Designing a nanobody against TraR

The target was TraR, a conjugal transfer protein from Gammaproteobacteria. Its site was a mostly helical surface that mixed hydrophobic side chains with glutamines and glutamates. All structures and binding outcomes here were computed from modeled complexes rather than measured.

The target sequence: MNEQLKQQLHLQLQQMLESLLAQIAAQTSDVQVVELDQSRLGRLSRIDALQGQQMELETARRKQHQLQVIEGALLRINSDEYGSCFVCGEDIDLNRLMFDPTVTRCINCS

The starting nanobody, numbered sequentially along its chain: QVQLVESGGGSVQAGGSLRLSCAASGVTGNLRFVGWFRQAPGKQREFVAAILIRIGQPYYADSVKGRFTITRDNAKNTMYLQMDSLKPEDTAVYYCNAMLQGGGGFSRYYWGQGTQVTVSS

This is the structural model for those sequences.
């Protein structure tokens, strides 16, 4: 992989990181257990609140995973191993890397 | 149990400097990310600066590059934000944030309660 392409993918990874950090900043609620007072709230309102909690927890898990894969790619980007499939060692197609620079497997090993 | 406590906020004249601190206590997992965010009145919370712990490199929002410096003291579990050449536009509540990978493989984001920074003309 040539140095110009590596630089481009490195900048894309940095932009992905900044975008993820902006998403974290826009998140206004912590993940918390919501205690609902049934005398004030209907049964349906309590179910909706619990579903909202589950959605926020799943969103937090996805962002943690995104951060993890971006971190891994940033650690690899300056190595000779960047762009090689973790499973078979063959080159990962450049179109896959340009679409998602965090991929670690070629299409045949995915 | 994990608590983040910000300090060092205050009022300064434009062009002045402040140093914010964020002390972490109750850390029981691997620290993955530490950062500073801010929220001005009537605006959404925005990213300011961060360190990805394994990489060790700082990352900054464009609006603060060259003026702000994030550092970390591993021995004290404390993160700092040095803010130089402050502008009225930097007026906000500043929050520290950390992501820890805890037991069971889950990660959580923790927020401090914030410290006010006011920059007057």
């Amino acid at each position: 992989m040539n140095e110009q392409l590596k630089q481009q993918l490195h900048l894309q990874l940095q932009q992905m990181l900044e975008s993820l950090l902006a998403q974290i900043a826009a998140q206004t609620s912590d993940v918390q257990v919501v205690e609902l007072d049934q005398s004030r709230l209907g049964r349906l309102s309590r179910i909706d609140a619990l579903q909202g909690q589950q959605m926020e927890l799943e969103t937090a898990r996805r962002k943690q995973h995104q951060l993890q894969v971006i971190e891994g790619a940033l650690l690899r980007i300056n190595s000779d191993e960047y762009g090689s499939c973790f499973v078979c060692g063959e080159d990962i197609d450049l179109n896959r890397l340009m679409f998602d620079p965090t991929v670690t497997r070629c299409i045949n090993c995915s | 149990q994990v608590q983040l406590v910000e300090s060092g906020g205050g009022s300064v004249q434009a062009g002045g400097s402040l140093r914010l601190s964020c002390a972490a206590s109750g850390v029981t997992g691997n620290l993955r990310f530490v950062g500073w965010f801010r929220q001005a009145p009537g605006k959404q919370r925005e990213f300011v600066a961060a360190i990805l712990i394994r990489i060790g490199q700082p990352y900054y929002a464009d609006s603060v590059k060259g003026r702000f410096t994030i550092t970390r003291d591993n021995a004290k579990n404390t993160m700092y934000l040095q803010m130089d050449s402050l502008k009225p536009e930097d007026t906000a509540v500043y929050y520290c944030n950390a992501m820890l990978q805890g037991g069971g493989g889950f990660s959580r984001y923790y927020w401090g309660q914030g410290t006010q920074v006011t920059v007057s003309s």

At the outset, the binder's CDR1 loop reached target Leu21 and Glu71, CDR2 lay against Leu17, Glu71, Leu74 and Leu75, and CDR3 met Ile24, Gln64 and Leu67. Each mutant was built on the baseline, the best design so far, and only an improvement replaced it. Mutations were always in the binder, and the residues they touched belonged to the target.

The first mutant combined F33L and Q57E. Phe33 had rested on Leu21, while Gln57 had no steady partner. Once these mutations were made, the predicted interaction was strengthened, and the mutant became the baseline. Leu33 only grazed Leu21 and Glu57 found no partner, so the contacts did not explain the gain.

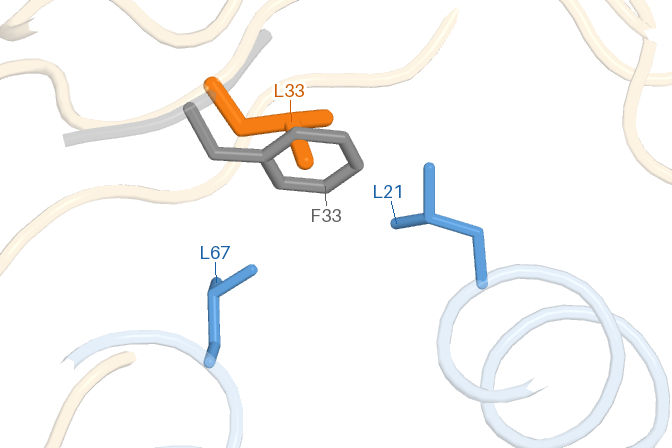
F33L beside target Leu21 and Leu67, with the old side chain gray, the new one orange and target residues blue. Only one of the repeated predictions is pictured each time, with dashes for its possible hydrogen bonds; a bond that most other predictions lack is treated as absent in the text.

L52E and R108N replaced a leucine lying against Leu17 and an arginine with no lasting contact. The computed verdict was strongly detrimental. The mutant could not be placed reliably on the target. A likely cause was the cost of burying a carboxylate beside hydrophobic Leu17, although L52E was not tested alone.

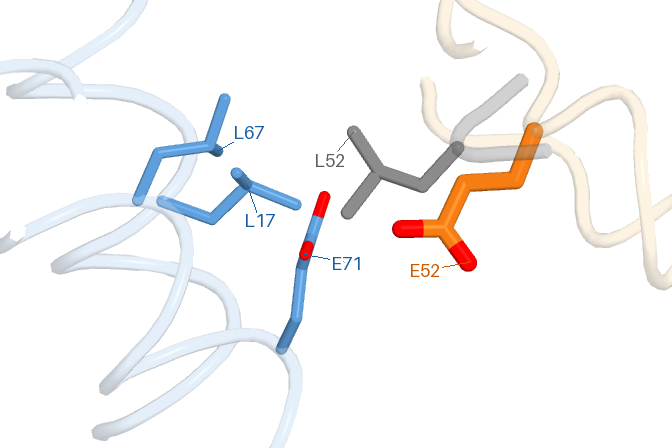
L52E laid onto the earlier pose, near target Leu17, Leu67 and Glu71.

R54Y and F106Y changed an arginine that brushed Leu75 and a phenylalanine that leaned on Arg61. Compared with the baseline, they produced looser predicted binding. Tyr54 lightly touched Glu71 and Leu75, and Tyr106 moved to Val33 and Leu57. Losing a positive charge near Glu71 may have mattered, as may that move.

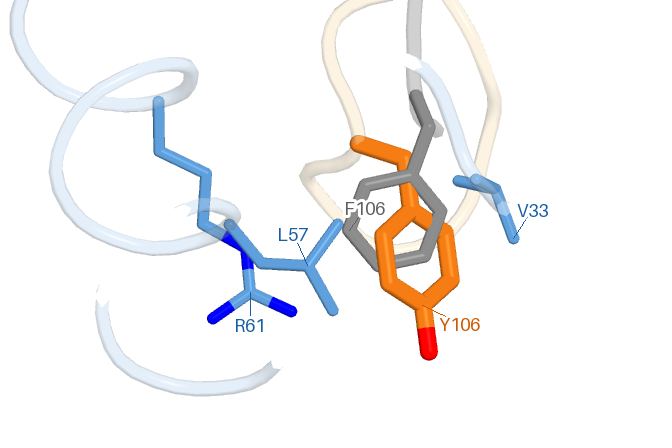
F106Y with target Val33, Leu57 and Arg61.

Y59W, G105A and Y109W came together. Tyr59 had covered Gln14, Leu17 and Leu74, Gly105 had skimmed Gln64, and Tyr109 had met Ile24. The mutations left modeled binding about as it was. Trp59 lay on Gln14 and Glu18, Ala105 had no steady partner, and Trp109 added Gln64 and Leu67. Gains and losses may have cancelled.

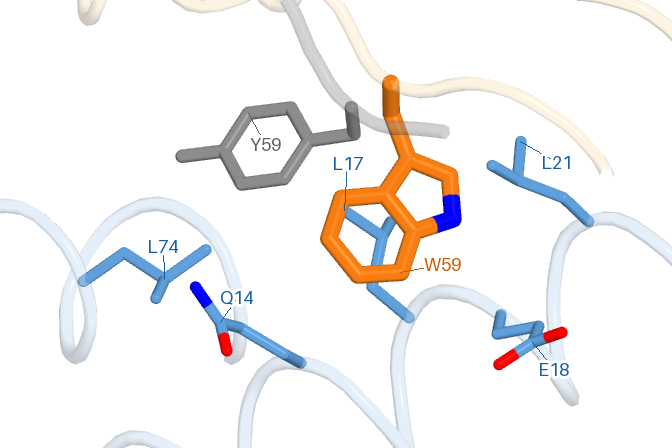
Y59W among target Gln14, Leu17, Glu18, Leu21 and Leu74.

R108E and Y109H altered the unengaged Arg108 and the tyrosine on Ile24. With both made, the predicted interaction was preserved. Glu108 stayed free and His109 scarcely reached Ile24, suggesting that neither position contributed much.

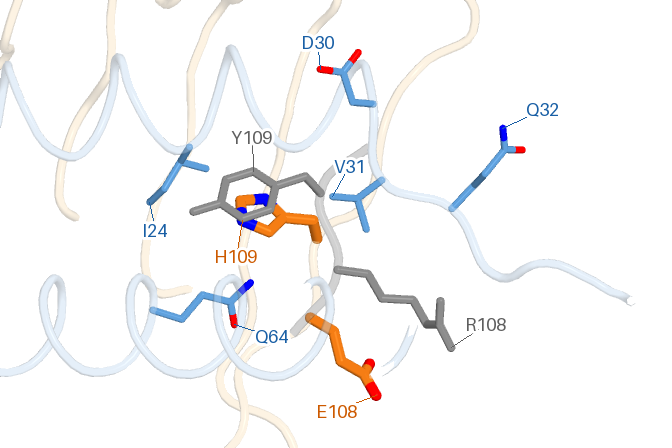
Y109H and R108E near target Ile24, Asp30, Val31, Gln32 and Gln64.

R32Y, A50S and F106Y acted on Arg32's salt bridge with Glu71, Ala50's faint contact with Leu21 and Phe106's contact with Arg61. The modeled effect was detrimental. Tyr32 met Leu67 and hydrogen-bonded to Glu71, Ser50 lost Leu21, and Tyr106 merely brushed Leu57. Binder Phe47 also left Glu18. Any of the losses could have been responsible.

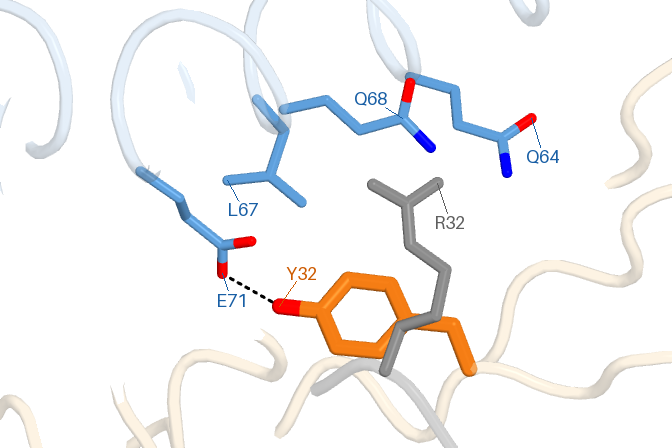
R32Y with target Gln64, Leu67, Gln68 and Glu71.

S107T and Y109V replaced a serine hydrogen-bonded to Gln64 and the tyrosine against Ile24. Relative to the baseline, they gave equivalent predicted binding. Thr107 touched Gln64 without hydrogen bonding, Val109 hardly reached it, and binder Met99 moved from Leu67 to Ile24. The serine's hydrogen bonds appeared dispensable.

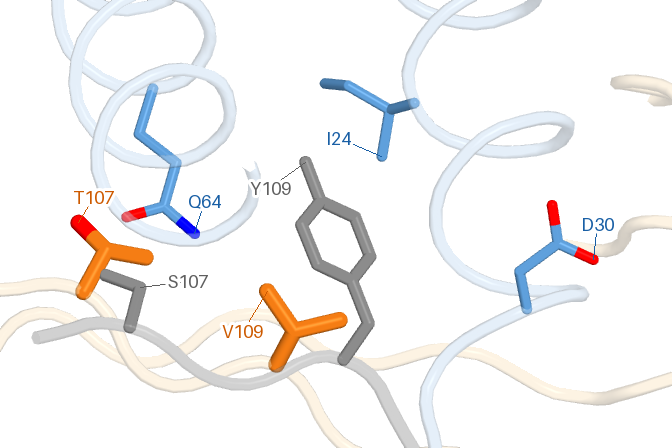
S107T and Y109V near target Ile24, Asp30 and Gln64.

I55V, M99F and S107P followed. Ile55 had contacted Glu71, Leu74 and Leu75, Met99 had lain on Leu67, and Ser107 had bonded to Gln64. The set strengthened predicted binding and became the baseline. Val55 kept both leucines, Phe99 covered Gln64 and Leu67, and Pro107 met Ala60, Arg61 and Gln64. Binder Arg54 gained a salt bridge with Glu71, and binder Arg45 bonded to the backbone of Ala25 and Gln27. Broader CDR3 packing plausibly helped, but no mutation could be credited alone.

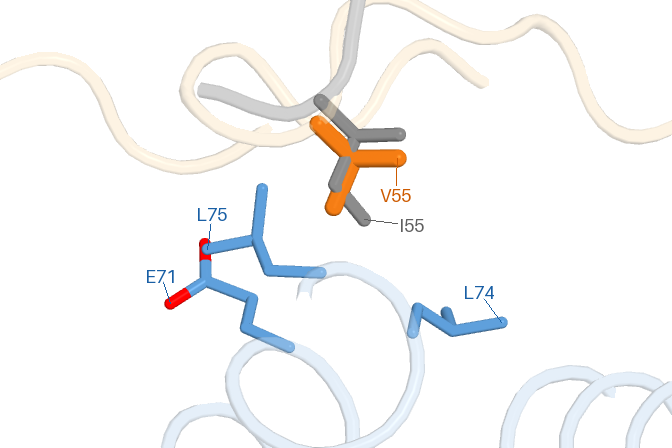
I55V beside target Glu71, Leu74 and Leu75.

L33N and Y109F changed a leucine now touching Leu21 and Leu67 and a tyrosine spanning Ile24, Gln27, Val31 and Lys63. Once they were made, the predicted interaction was undermined. Asn33 kept only Leu67 and Phe109 only Ile24, while binder Phe99 left Leu67 and binder Arg45 lost its bonds to the target backbone. A polar amide probably suited the target's leucines poorly, though Y109F may have contributed.

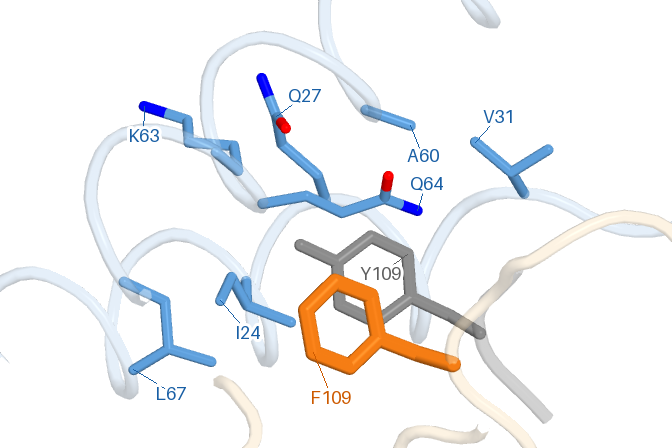
Y109F among target residues including Ile24, Gln27, Val31 and Lys63.

Y59W and P107G replaced the tyrosine over Gln14, Leu17 and Leu74 and the proline against Ala60, Arg61 and Gln64. The computed verdict was detrimental. Trp59 kept the same partners, but Gly107 offered only a backbone hydrogen bond to Gln64. Since Y59W had been tolerated in another combination, glycine's flexibility and lost packing were the likelier causes.

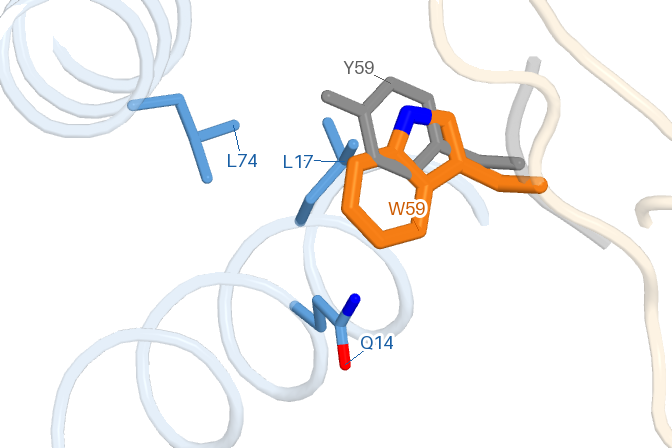
Y59W with target Gln14, Leu17 and Leu74.

R32K and L52V altered the arginine paired with Glu71 and the leucine against Leu17 and Leu67. Compared with the baseline, they produced equivalent modeled binding. Lys32 retained the salt bridge, and Val52 kept both leucines while adding Glu71. Preserving each side chain's character apparently sufficed here.

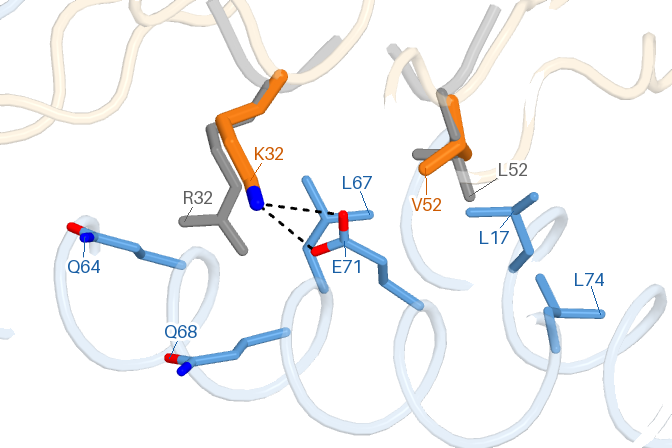
L52V and R32K near target residues including Leu17, Leu67 and Glu71.

R32I and Y109Q replaced that same salt-bridging arginine and the tyrosine across Ile24, Gln27, Val31 and Lys63. The pair strengthened predicted binding and was carried forward. Ile32 settled on Leu67 and Gln68, Gln109 only brushed Ile24, and binder Phe99 traded Gln64 for Ile24. Binder Arg54 lost its own salt bridge but gained Leu75. Hydrophobic packing may have outweighed the ion pairs, which often contribute little when exposed to water.

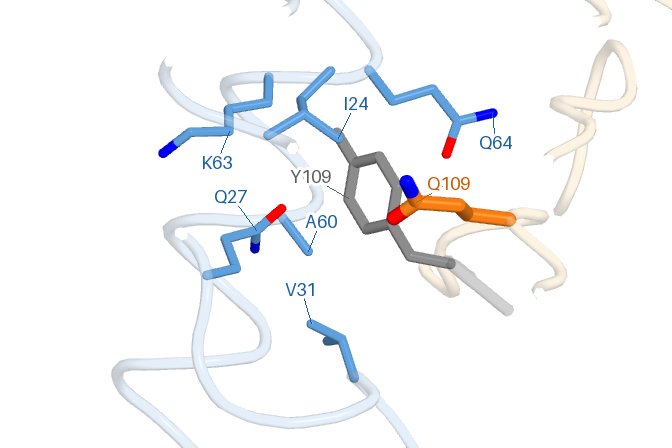
Y109Q among target residues including Ile24, Gln27, Val31 and Lys63.

Y59W and F99E changed the tyrosine on Gln14 and Leu17 and the phenylalanine on Ile24 and Leu67. With these in place, the predicted interaction was severely undermined. The pose shifted, Glu99 kept only Leu67, and binder Leu33 left Leu21. Trp59 held its partners, which pointed to the charge at hydrophobic position 99 as the probable cause.

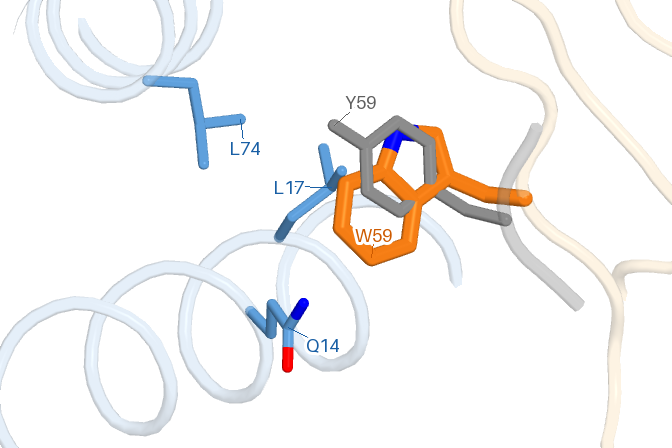
Y59W beside target Gln14, Leu17 and Leu74.

Next were I32P, A50I and G105N. Ile32 had contacted Leu67 and Gln68, Ala50 had grazed Leu21, and Gly105's backbone had bonded to Arg61. The prediction judged the mutant detrimental. In a shifted pose, Ile50 pressed on Leu21 and CDR2 gained backbone hydrogen bonds with Glu71, but Pro32 only skimmed Gln64 and Asn105 had no partner. Binder Leu33 and Leu52 lost Leu21 and Leu17, respectively, which perhaps outweighed the gains.

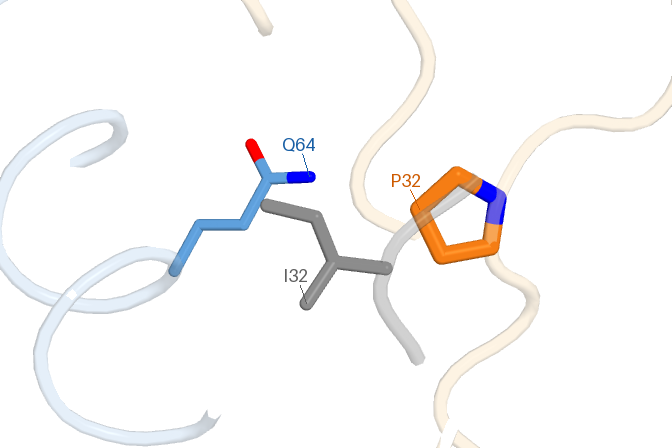
I32P near target Gln64, with the old binder laid onto the new pose.

L33I, P107N and Q109F replaced residues touching, in turn, Leu21 and Leu67, Ala60, and faintly Ile24. Against the baseline, predicted binding was equivalent. Ile33 kept both leucines, Asn107 hydrogen-bonded to Gln68, and Phe109 met Ile24 and Gln64. These additions may have been offset as binder Ile32 left Leu67 and binder Phe99 left Ile24.

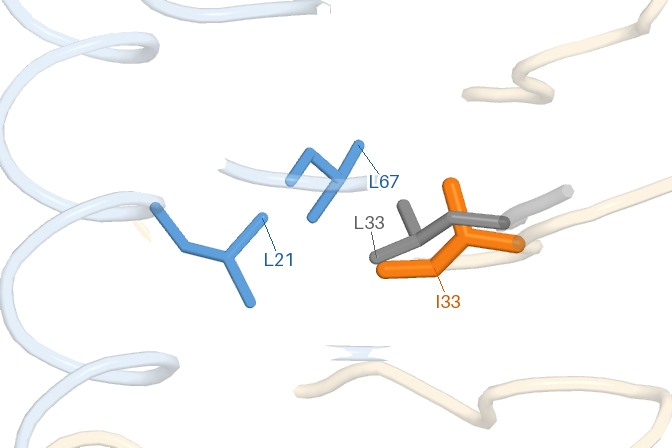
L33I with target Leu21 and Leu67.

R54S and F106N changed the arginine lying along Glu71 and Leu75 and the phenylalanine on Val33. They weakened modeled binding. Ser54 hydrogen-bonded to Glu71 but lost Leu75, while Asn106 kept Val33 and bonded to Arg61. Binder Phe99 also left Ile24. The new hydrogen bonds seemingly did not repay the lost packing or charge.

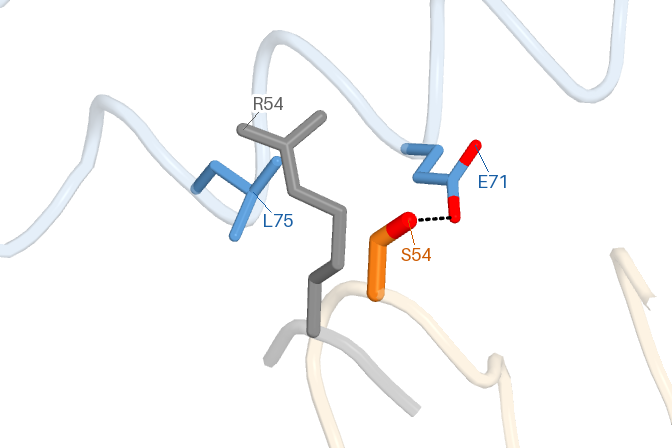
R54S beside target Glu71 and Leu75.

L52V, V55R and R108W were combined. Leu52 had touched Leu17 and Glu71, Val55 had sat on Leu74 and Leu75, and Arg108 had brushed Gln64. Once they were made, the predicted interaction was greatly undermined. Val52 lost Leu17, Trp108 rested on Gln64, and Arg55 gave up Leu75 while bonding to His10 and the Leu74 backbone. L52V had been tolerated earlier, so suspicion fell on the large charged residue at 55, without clearing Trp108.

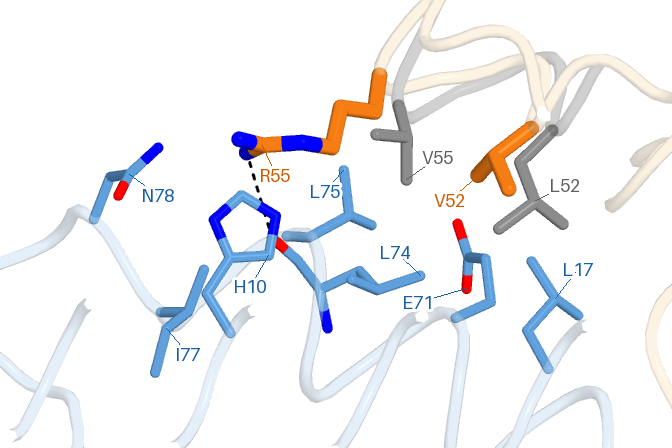
V55R and L52V near target residues including His10, Leu17, Leu74 and Leu75.

F99E and F106T replaced one phenylalanine on Ile24 and Leu67 and another on Val33. The computed verdict was strongly detrimental. No dependable pose emerged. Both mutants carrying Glu99 thus fared very poorly, supporting the inference that this patch disfavored a carboxylate.

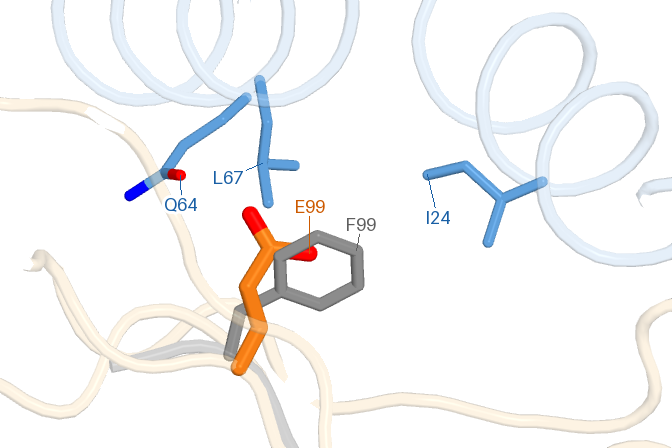
F99E laid onto the earlier pose, near target Ile24, Gln64 and Leu67.

F106E and P107L changed the phenylalanine on Val33 and the proline on Ala60. Compared with the baseline, they produced tighter predicted binding and were kept. Glu106 had no steady partner, whereas Leu107 covered Gln64, Leu67 and Gln68. Binder Ile32 withdrew from Leu67 and Gln68, and binder Leu33 from Leu67. The new leucine plausibly fitted this helix better, though its effect was not isolated.

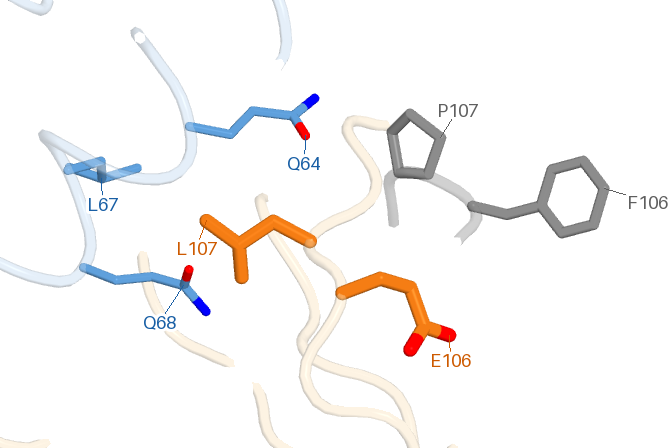
P107L and F106E near target Gln64, Leu67 and Gln68, with the old binder laid onto the new pose.

That mutant was the best design overall, predicted to be far better than the start, with a confidently modeled interface. It carried R32I, F33L, I55V, Q57E, M99F, F106E, S107L and Y109Q.

Its sequence: QVQLVESGGGSVQAGGSLRLSCAASGVTGNLILVGWFRQAPGKQREFVAAILIRVGEPYYADSVKGRFTITRDNAKNTMYLQMDSLKPEDTAVYYCNAFLQGGGGELRQYWGQGTQVTVSS

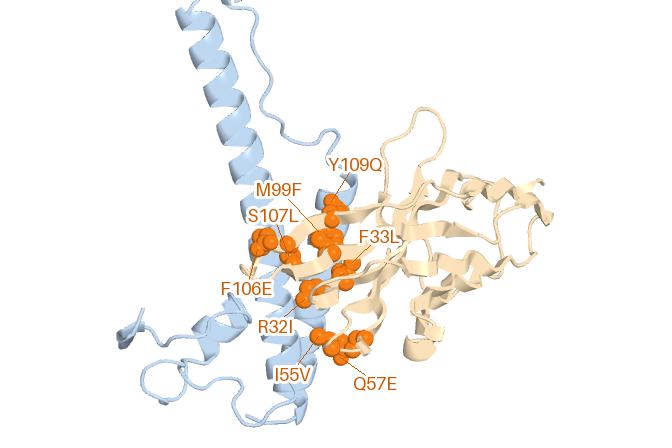
The final complex, with the target pale blue, the binder pale orange and side chains that differ from the start as orange spheres.

Taken together, the predictions favored nonpolar cover for TraR's hydrophobic helical surface. In CDR2, that meant Leu52 on target Leu17 and a compact Val55 on Leu74 and Leu75. In CDR3, it meant aromatic Phe99 across Ile24 and Leu67, and Leu107 along Gln64, Leu67 and Gln68. An aliphatic residue at binder position 33 suited Leu21, while binder Phe37, Phe47 and Tyr59 supplied rings against Ala25, Leu21 and Leu17, respectively.

Around this core, the models favored keeping binder Arg54, able both to pair with Glu71 and to lie against Leu75. Binder Gln44 and Arg45 bonded to the target backbone, Glu57 to His10, and Lys65 paired with Glu18. Binder position 109 accepted varied side chains, and position 32 did not need a salt bridge.

The predictions argued most strongly against glutamate at 52 or 99 and arginine at 55, and more tentatively against asparagine at 33, glycine at 107 and proline at 32. Because mutations always came in groups, these preferences remained inferences, but they suggested keeping charge out of the hydrophobic core and not trading its packing for extra hydrogen bonds.